Scientist: The target is a BRCT domain-containing protein from Nitrosomonas sp., possibly just one domain of it. The site combines loops with nearby helices and strands, and the binder is a 93-residue minibinder.

Target sequence: MGYEGNDKAVLRSIENRKKTKHIQTLLGICSGIIADNEINEHEMRFLSAWLSEDKHKSVINNWPGNVIADRVRNILKDGIITAEEKTHLLETLKQITGNYFAETGSVQNEILGIDFSYTEVIFSGMHFCFTGEFIYGPRKKCNWIIEDLGGIPLDRITKKLDYLVVGNNTSPEWTHESYGNKIEQALEYRNKYTLPDIISEQQWIQAIKHLTMQNQS

Starting binder: SIREAFEKSAATIAAREEGPVEQELVLVYLNLALLGVSKAKSEEEKEFYKSHIRSILEKVKDGYVTVTIDGRNYTSKIRSAKVLRRLRKSLEE

Here is the predicted structure of the unmutated complex.
Amino acid sequence: MGYEGNDKAVLRSIENRKKTKHIQTLLGICSGIIADNEINEHEMRFLSAWLSEDKHKSVINNWPGNVIADRVRNILKDGIITAEEKTHLLETLKQITGNYFAETGSVQNEILGIDFSYTEVIFSGMHFCFTGEFIYGPRKKCNWIIEDLGGIPLDRITKKLDYLVVGNNTSPEWTHESYGNKIEQALEYRNKYTLPDIISEQQWIQAIKHLTMQNQS
Amino acid sequence: SIREAFEKSAATIAAREEGPVEQELVLVYLNLALLGVSKAKSEEEKEFYKSHIRSILEKVKDGYVTVTIDGRNYTSKIRSAKVLRRLRKSLEE
């Protein structure tokens, strides 16, 4: 079903979501491959084939897909795979997926290059602003849980803002067109006023889970 | 209820040996105390939570927060100045 007469912004949002899903799939594949701290030839050839599919062109034209594709292609081009090459690729995949994903819970945010705050999250009396696409749910659901926990949702960046929360489902092309005024303004405010803290959706959700599990019991 | 969740949070902390504890346990405790002040339906209930917050603020040292439960002290590092500011502000509510 086409979007004839639809707003160009709606069409752009749909395409950004598709690109985000492809990158998330790539990183999920990589995380699965490195889970046992080894990479075999079958896995490398699978990854190479996946990256070669035409529908994934946006992934391989941008970081980190371009780096992964280039490394795998170079390893496979002469048919000889050395232990040194396996180790190098393994470390590359760990850096792209492991450290940031384990600490932040959001590989998408590492791709965006946002300098997230690793800070304590409290809710009552705190002002929250949300930007980007959220796995948790639509904006109304995000606002509702904040209000339930005593916080105050804001629809824009102001000097009152304590936290900007960036959705995990945000497009990897953020810095070009999908980069919101909110992220840019929040970075400027943090540099100038030390607030807001800029946190990932995963950090925010973990704080909510800890709090709601206690309240439910 | 908020009170039940707060008491459960305290019991979870108290199940640990005195001294350093997981930051997330302390953060849950602080969040529930702050929520308790915010949602209190009487001045007596509000003062209950404020007294716990006041005790914490009196013991803050070098970025460490101390929760005292049944005479035992449980500590965690709190990095954010805004957490301490919010705790102080809650006493004015």

How do they fit together?

Colleague: All structures and binding outcomes here are computed, not measured. The binder's helix 2 lies against the target's Y118–M126 loop and its helical residues L149, H210, L211 and Q214. Binder helix 4 meets the same loop and reaches target Y163 and D197. Each design is compared with the reference, the best so far, initially this starting binder.

Scientist: True or false: A5L+R86W strengthens predicted binding.

Colleague: False; predicted binding gets much weaker, with no reliable placement on the target. Binder A5 rests against target N215, while R86, in helix 4, lies along target I122, G125 and M126 and hydrogen-bonds to S124. Rigid tryptophan may fit poorly where a flexible arginine lies, but the two substitutions cannot be separated.

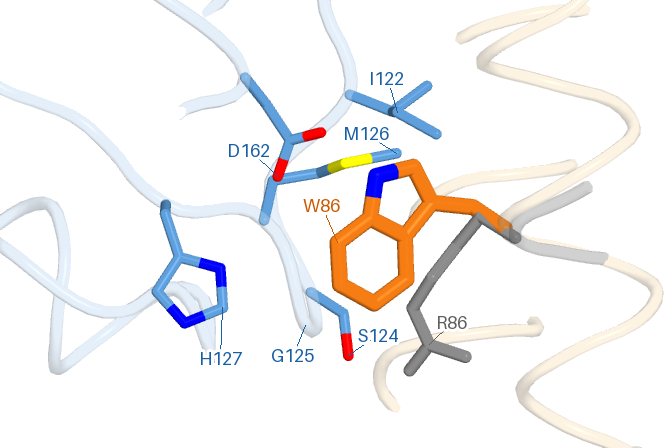
R86W overlaid on the reference pose near target I122, S124, G125 and M126, with the old side chain gray, the new one orange and target residues blue. The close-ups each come from a single predicted structure, whose polar contacts are dashed; some don't hold up in repeat predictions, and the text doesn't count them.

Scientist: Following Q23R+K39Y, how does the binder compare with the reference?

Colleague: It is predicted to bind far worse, and its position becomes uncertain. In helix 2, binder Q23 hydrogen-bonds to target E120, and K39 grazes target E147. Arginine could in principle pair with glutamate, while tyrosine removes a charge near one, but without a dependable structure the cause stays open.

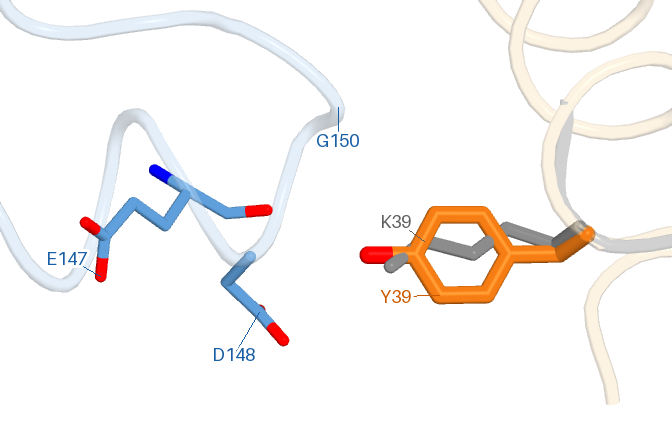
K39Y overlaid on the reference pose near target E147, D148 and G150.

Scientist: Does S9N+N31A make the binder stickier?

Colleague: No, it is predicted to be much less sticky, with no convincing bound arrangement. Binder S9, in helix 1, only brushes target Q214. N31, in helix 2, hydrogen-bonds to the backbone of target V121 and F123 and nestles against I122 and L211. Alanine has no amide to make those bonds, so it is the likelier culprit.

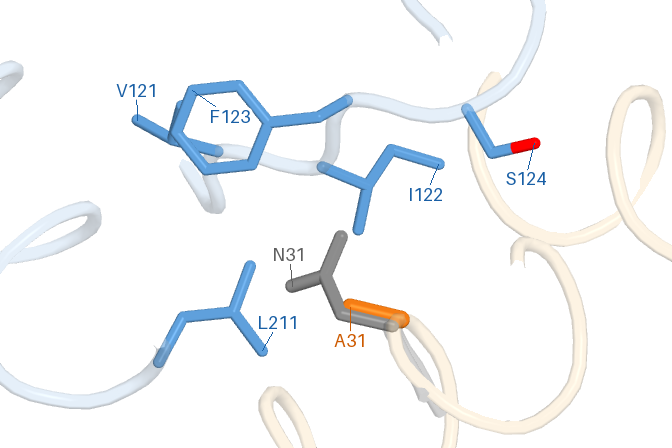
N31A overlaid on the reference pose beside target V121, I122, F123 and L211.

Scientist: True or false: A5M+L35M improves predicted binding.

Colleague: False; predicted binding is essentially unchanged. The methionines keep the old partners, target N215 for position 5 and L149 for position 35. The binder shifts, gaining a hydrogen bond from its T12 to target Q214 and losing one from its L34 backbone to target S124. These changes may offset each other. The starting binder remains the reference.

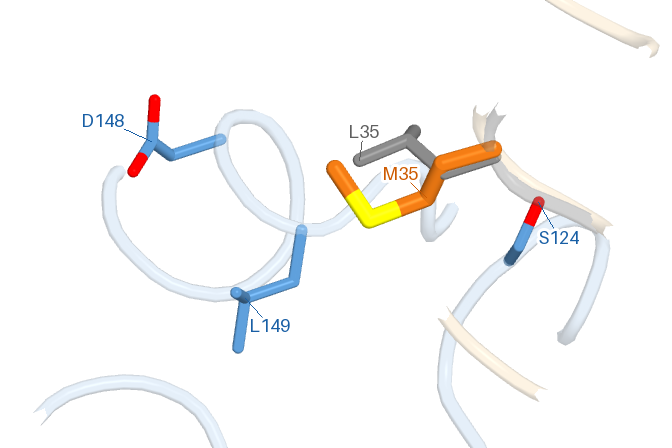
L35M near target S124, D148 and L149, with the old binder overlaid on the new pose.

Scientist: How does N31M+L34S compare with the reference?

Colleague: Predicted binding is far worse, and no trustworthy complex emerges. Methionine cannot reproduce binder N31's hydrogen bonds to the target backbone. Binder L34 bonds to target S124 through its backbone, which serine retains, although serine is less favorable in a helix. Either substitution could contribute.

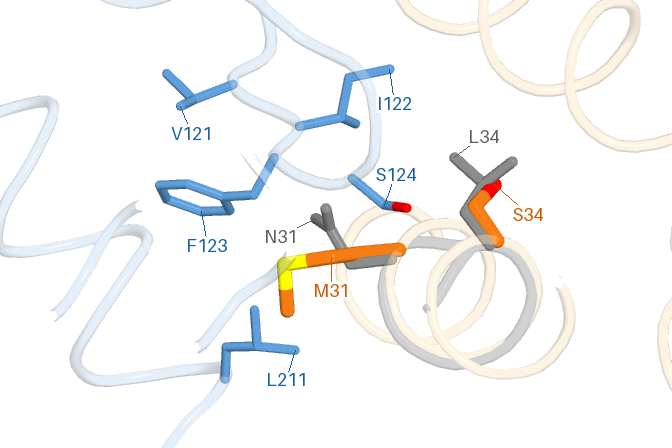
N31M+L34S overlaid on the reference pose beside target V121, I122, F123 and S124.

Scientist: Does V65I+N73T make it stickier?

Colleague: Yes, it is predicted to be stickier, and becomes the reference. Binder positions 65 and 73 sit in strands 1 and 2, without lasting target contact before or after. Hydrogen bonds from binder Q23, R79 and S80 to target E120 actually disappear, so contacts don't explain the gain. Isoleucine and threonine both suit strands and might steady the binder's fold.

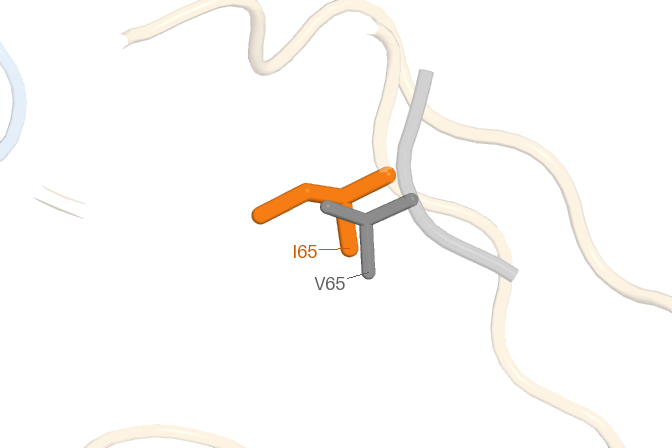
V65I, with no target residue close enough to be drawn.

Scientist: True or false: K8R+R86V strengthens predicted binding.

Colleague: False; it gets much weaker in the prediction. Binder position 8, in helix 1, trades contact with target S217 for a hydrogen bond to the Q214 backbone. V86 still touches target M126 but loses I122 and the bond to the S124 backbone. The bonds to target E120 return without rescuing the design, perhaps because short, nonpolar valine leaves too much of the loop unengaged.

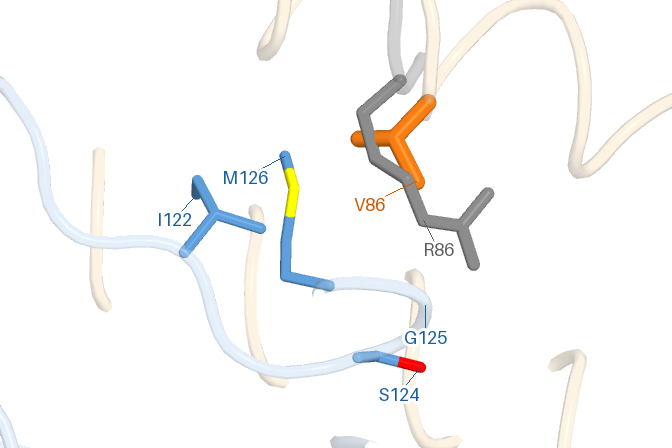
R86V beside target I122, S124, G125 and M126.

Scientist: Following E24R+L35I, how does the binder compare?

Colleague: It is predicted to bind comparably, so the reference stays. In helix 2, position 24 leans on target H210 with either charge, and I35 keeps leucine's contact with target L149. Binder Q23 regains its bond to target E120. Apparently charge matters little at 24, and several hydrophobic shapes suit 35.

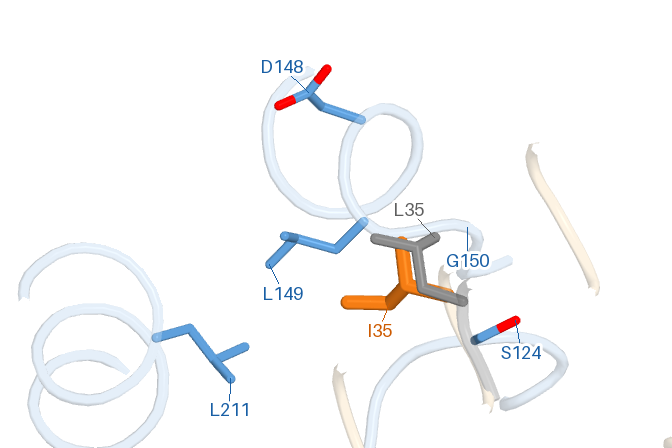
L35I near target D148, L149 and L211.

Scientist: Is the binder stickier with L32F+R86H?

Colleague: No, less sticky, by the prediction. Binder F32, in helix 2, keeps leucine's contact with target L211. H86 preserves the bond to the target S124 backbone and touches G125 and M126, but loses I122. Binder K82 also loses target Y163, and binder V83 loses target I122. Keeping that hydrogen bond seems insufficient when the packing around helix 4 loosens.

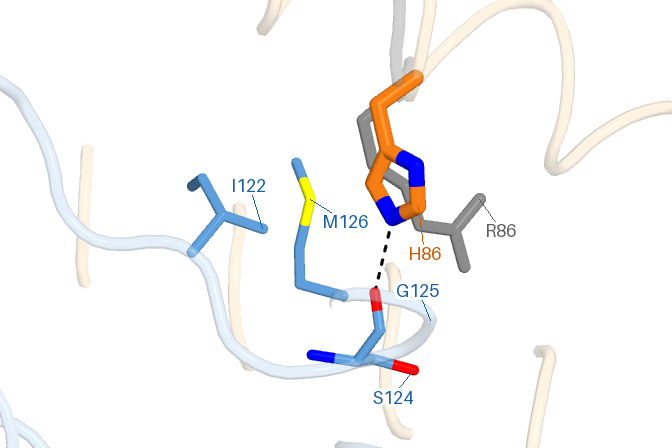
R86H beside target I122, S124, G125 and M126.

Scientist: True or false: L27V+V67L improves predicted binding.

Colleague: True, predicted binding improves, and this becomes the reference, retaining V65I+N73T. Binder position 27, in helix 2, still rests against target E120, while 67, in strand 1, stays clear of the target. Binder K82 gains contact with target L195, and binder V83 with target E120. The smaller valine may let helix 4 settle closer, though L67 could equally act through the fold.

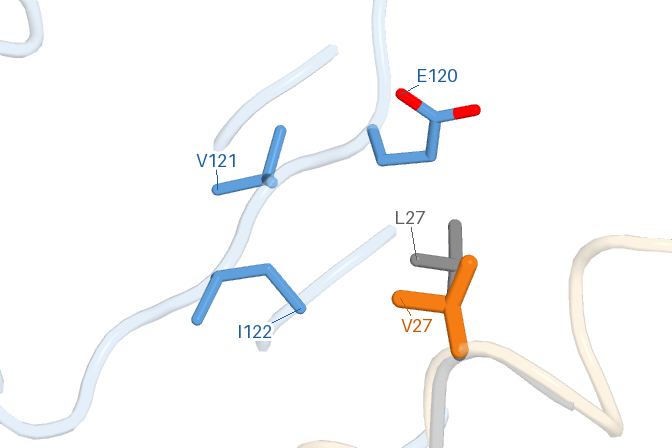
L27V near target E120, V121 and I122, with the old binder overlaid on the new pose.

Scientist: How does N31L+R79L fare against this reference?

Colleague: It is predicted to bind far worse, with no credible docking. Leucine is close to asparagine in size but cannot hydrogen-bond to the backbone of target V121 and F123. Binder R79, in a loop, touches target Y118 and bonds to E120 through its backbone. Replacing it also removes a positive charge near that glutamate, so both changes are suspect.

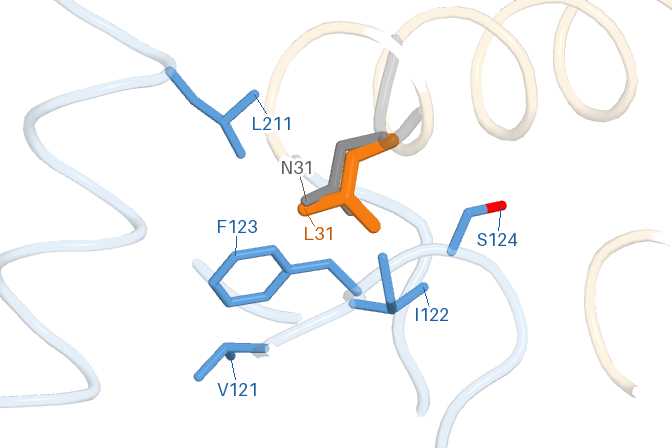
N31L overlaid on the reference pose beside target V121, I122, F123 and L211.

Scientist: Does I78R+R86P make it stickier?

Colleague: No, the prediction is less sticky. Binder loop position 78 goes from skimming target E120 to resting on Y118. P86 touches target I122 and M126 but loses arginine's hydrogen bonds to S124, and proline can distort a helix. Binder R85 gains a salt bridge to target D162, which may cushion the loss, while the recently gained contacts of binder K82 and V83 vanish.

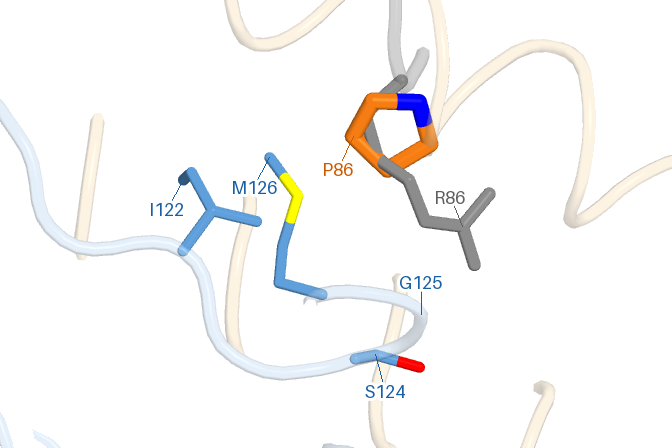
R86P beside target I122, S124, G125 and M126.

Scientist: True or false: P20E+K82D strengthens predicted binding.

Colleague: False; predicted binding weakens greatly. Binder loop position 20 has no persistent target contact either way. Binder K82 lies against target M126, Y163 and L195 and forms a salt bridge with D197. Aspartate keeps only the L195 contact and puts negative charge near target D162 and D197, so repulsion and lost packing are plausible causes.

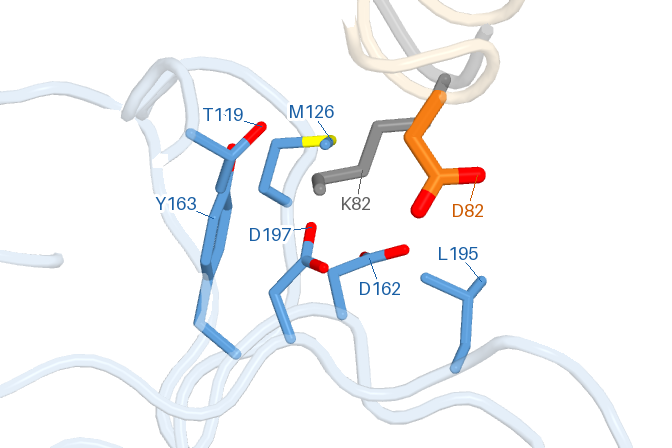
K82D near target M126, D162, Y163, L195 and D197.

Scientist: Following S9T+L30Q, how does the binder compare?

Colleague: It is expected to bind far worse. Binder T9 turns a glancing contact with target Q214 into a hydrogen bond, and binder K39 gains one to the target D148 backbone. Position 30 only grazes target I122 before and after. The contacts don't explain the drop; polar glutamine might disturb the packing of the binder's own helix 2.

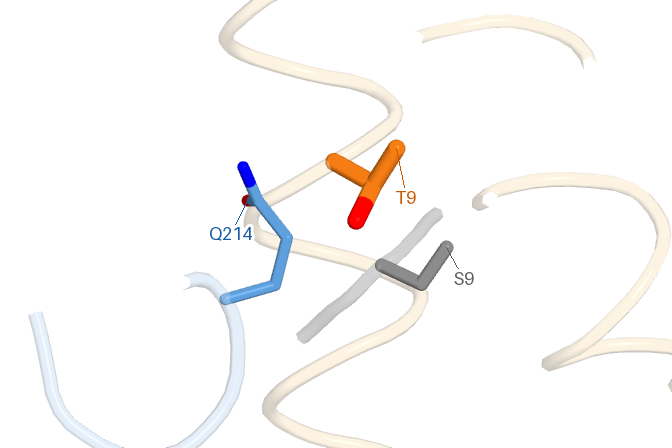
S9T beside target Q214.

Scientist: Does L34I+K82D make it stickier?

Colleague: No, it is predicted to be much less sticky. Binder position 34 stays marginal to target I122 and S124, though neighboring L35 loses target L149. Binder D82 again gives up the salt bridge and faces target D197 with a like charge. A large drop with different partner substitutions strengthens the case against aspartate here.

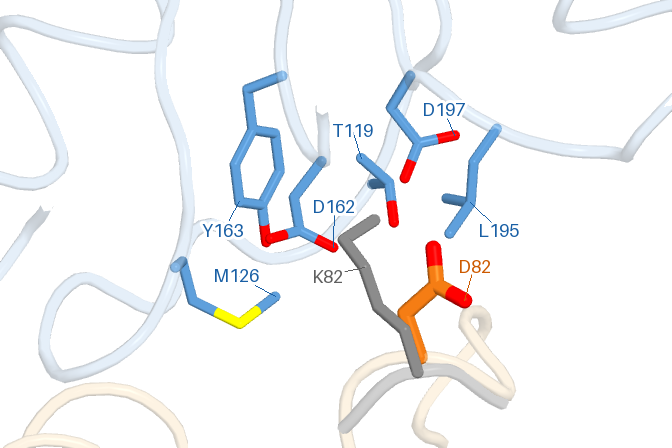
K82D near target M126, Y163, L195 and D197.

Scientist: True or false: P20H+V27Y improves predicted binding.

Colleague: False; it gets much weaker in the prediction. Binder position 20 remains out of contact. Y27 keeps valine's contact with target E120 and adds a hydrogen bond, and binder K82 gains one to the target D162 backbone. Those gains cannot account for the result. Tyrosine may be too bulky, or the binder's loop may need its proline.

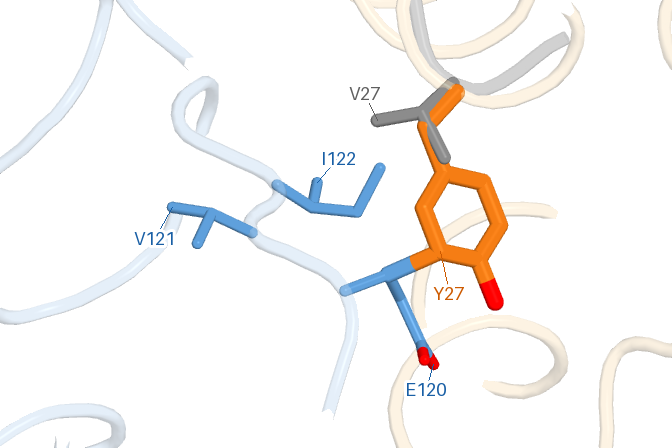
V27Y near target E120, V121 and I122.

Scientist: How does N31T+S80A compare with the reference?

Colleague: Predicted binding is far worse, and the binder has no well-defined position. Binder S80, in a loop, bonds to target E120 through its backbone, which alanine could still do. Threonine at 31 is polar, but shorter than asparagine and without its amide, so it probably cannot bridge the backbone of target V121 and F123.

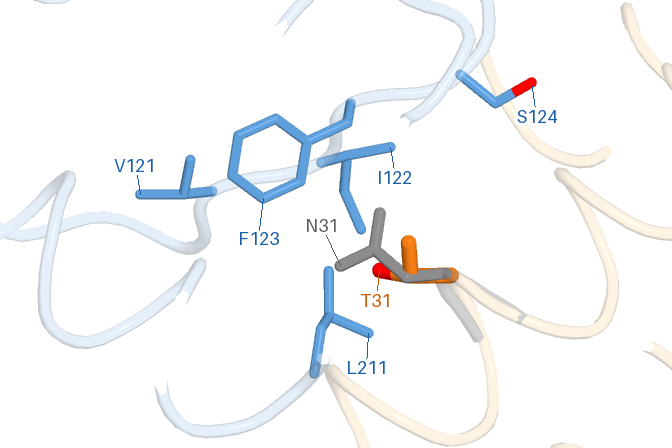
N31T overlaid on the reference pose beside target V121, I122, F123 and L211.

Scientist: Is the binder stickier with S9L+S80Y?

Colleague: No, it is predicted to be much less sticky. Like serine, binder L9 only brushes target Q214. Y80 loses the backbone hydrogen bond to target E120 and finds no new partner, and binder V83 loses E120 too. A large ring may reshape this binder loop, though L9 cannot be cleared.

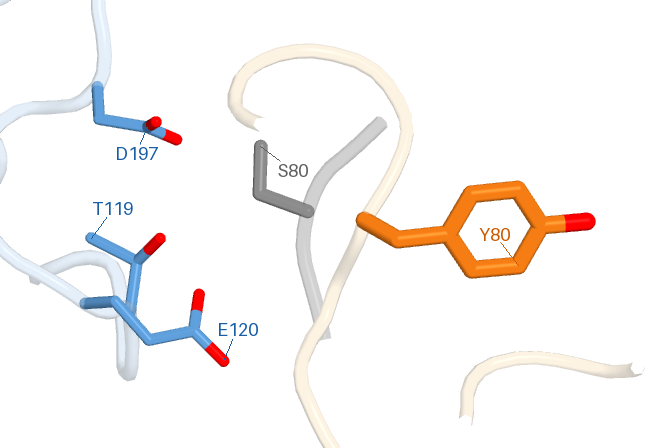
S80Y near target T119, E120 and D197.

Scientist: Which design is best overall?

Colleague: The one carrying L27V+V65I+V67L+N73T. It is predicted to bind far better than the start, with a confidently modelled interface. Only position 27 among these touches the target.

Final binder: SIREAFEKSAATIAAREEGPVEQELVVVYLNLALLGVSKAKSEEEKEFYKSHIRSILEKVKDGYITLTIDGRTYTSKIRSAKVLRRLRKSLEE

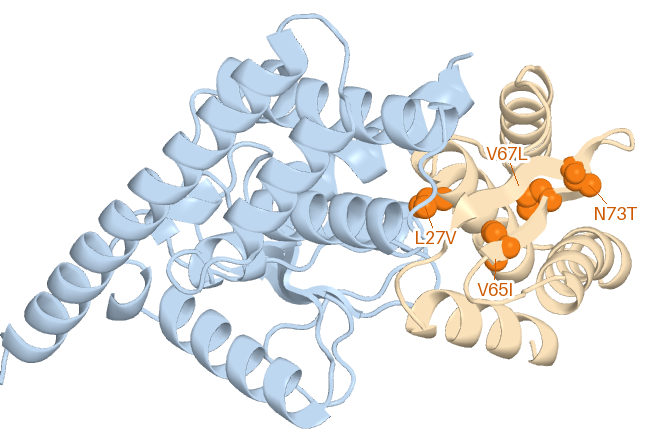
The final complex, with the target pale blue, the binder pale orange and side chains that differ from the start as orange spheres.

Scientist: What does this target want from a binder?

Colleague: Since substitutions come in pairs, individual roles remain inferences. The predictions favor asparagine at binder position 31 to bond with the backbone of target V121 and F123; every design replacing it loses a reliable pose. They favor lysine at 82, reaching across target M126, Y163 and L195 to D197, and arginine at 86, combining packing with hydrogen bonds to target S124.

Hydrophobic binder residues at 28, 32, 35 and 83 cover target L211, L149 and I122, with some freedom at 35. Around target E120, the predictions favor compact valine at binder 27 and serine at 80, supported by Q23 and R79. Away from the interface, they favor I65, L67 and T73. They argue against negative charge at 82, aromatic rings at 27, 80 or 86, and treating an extra hydrogen bond as sufficient evidence of a better design.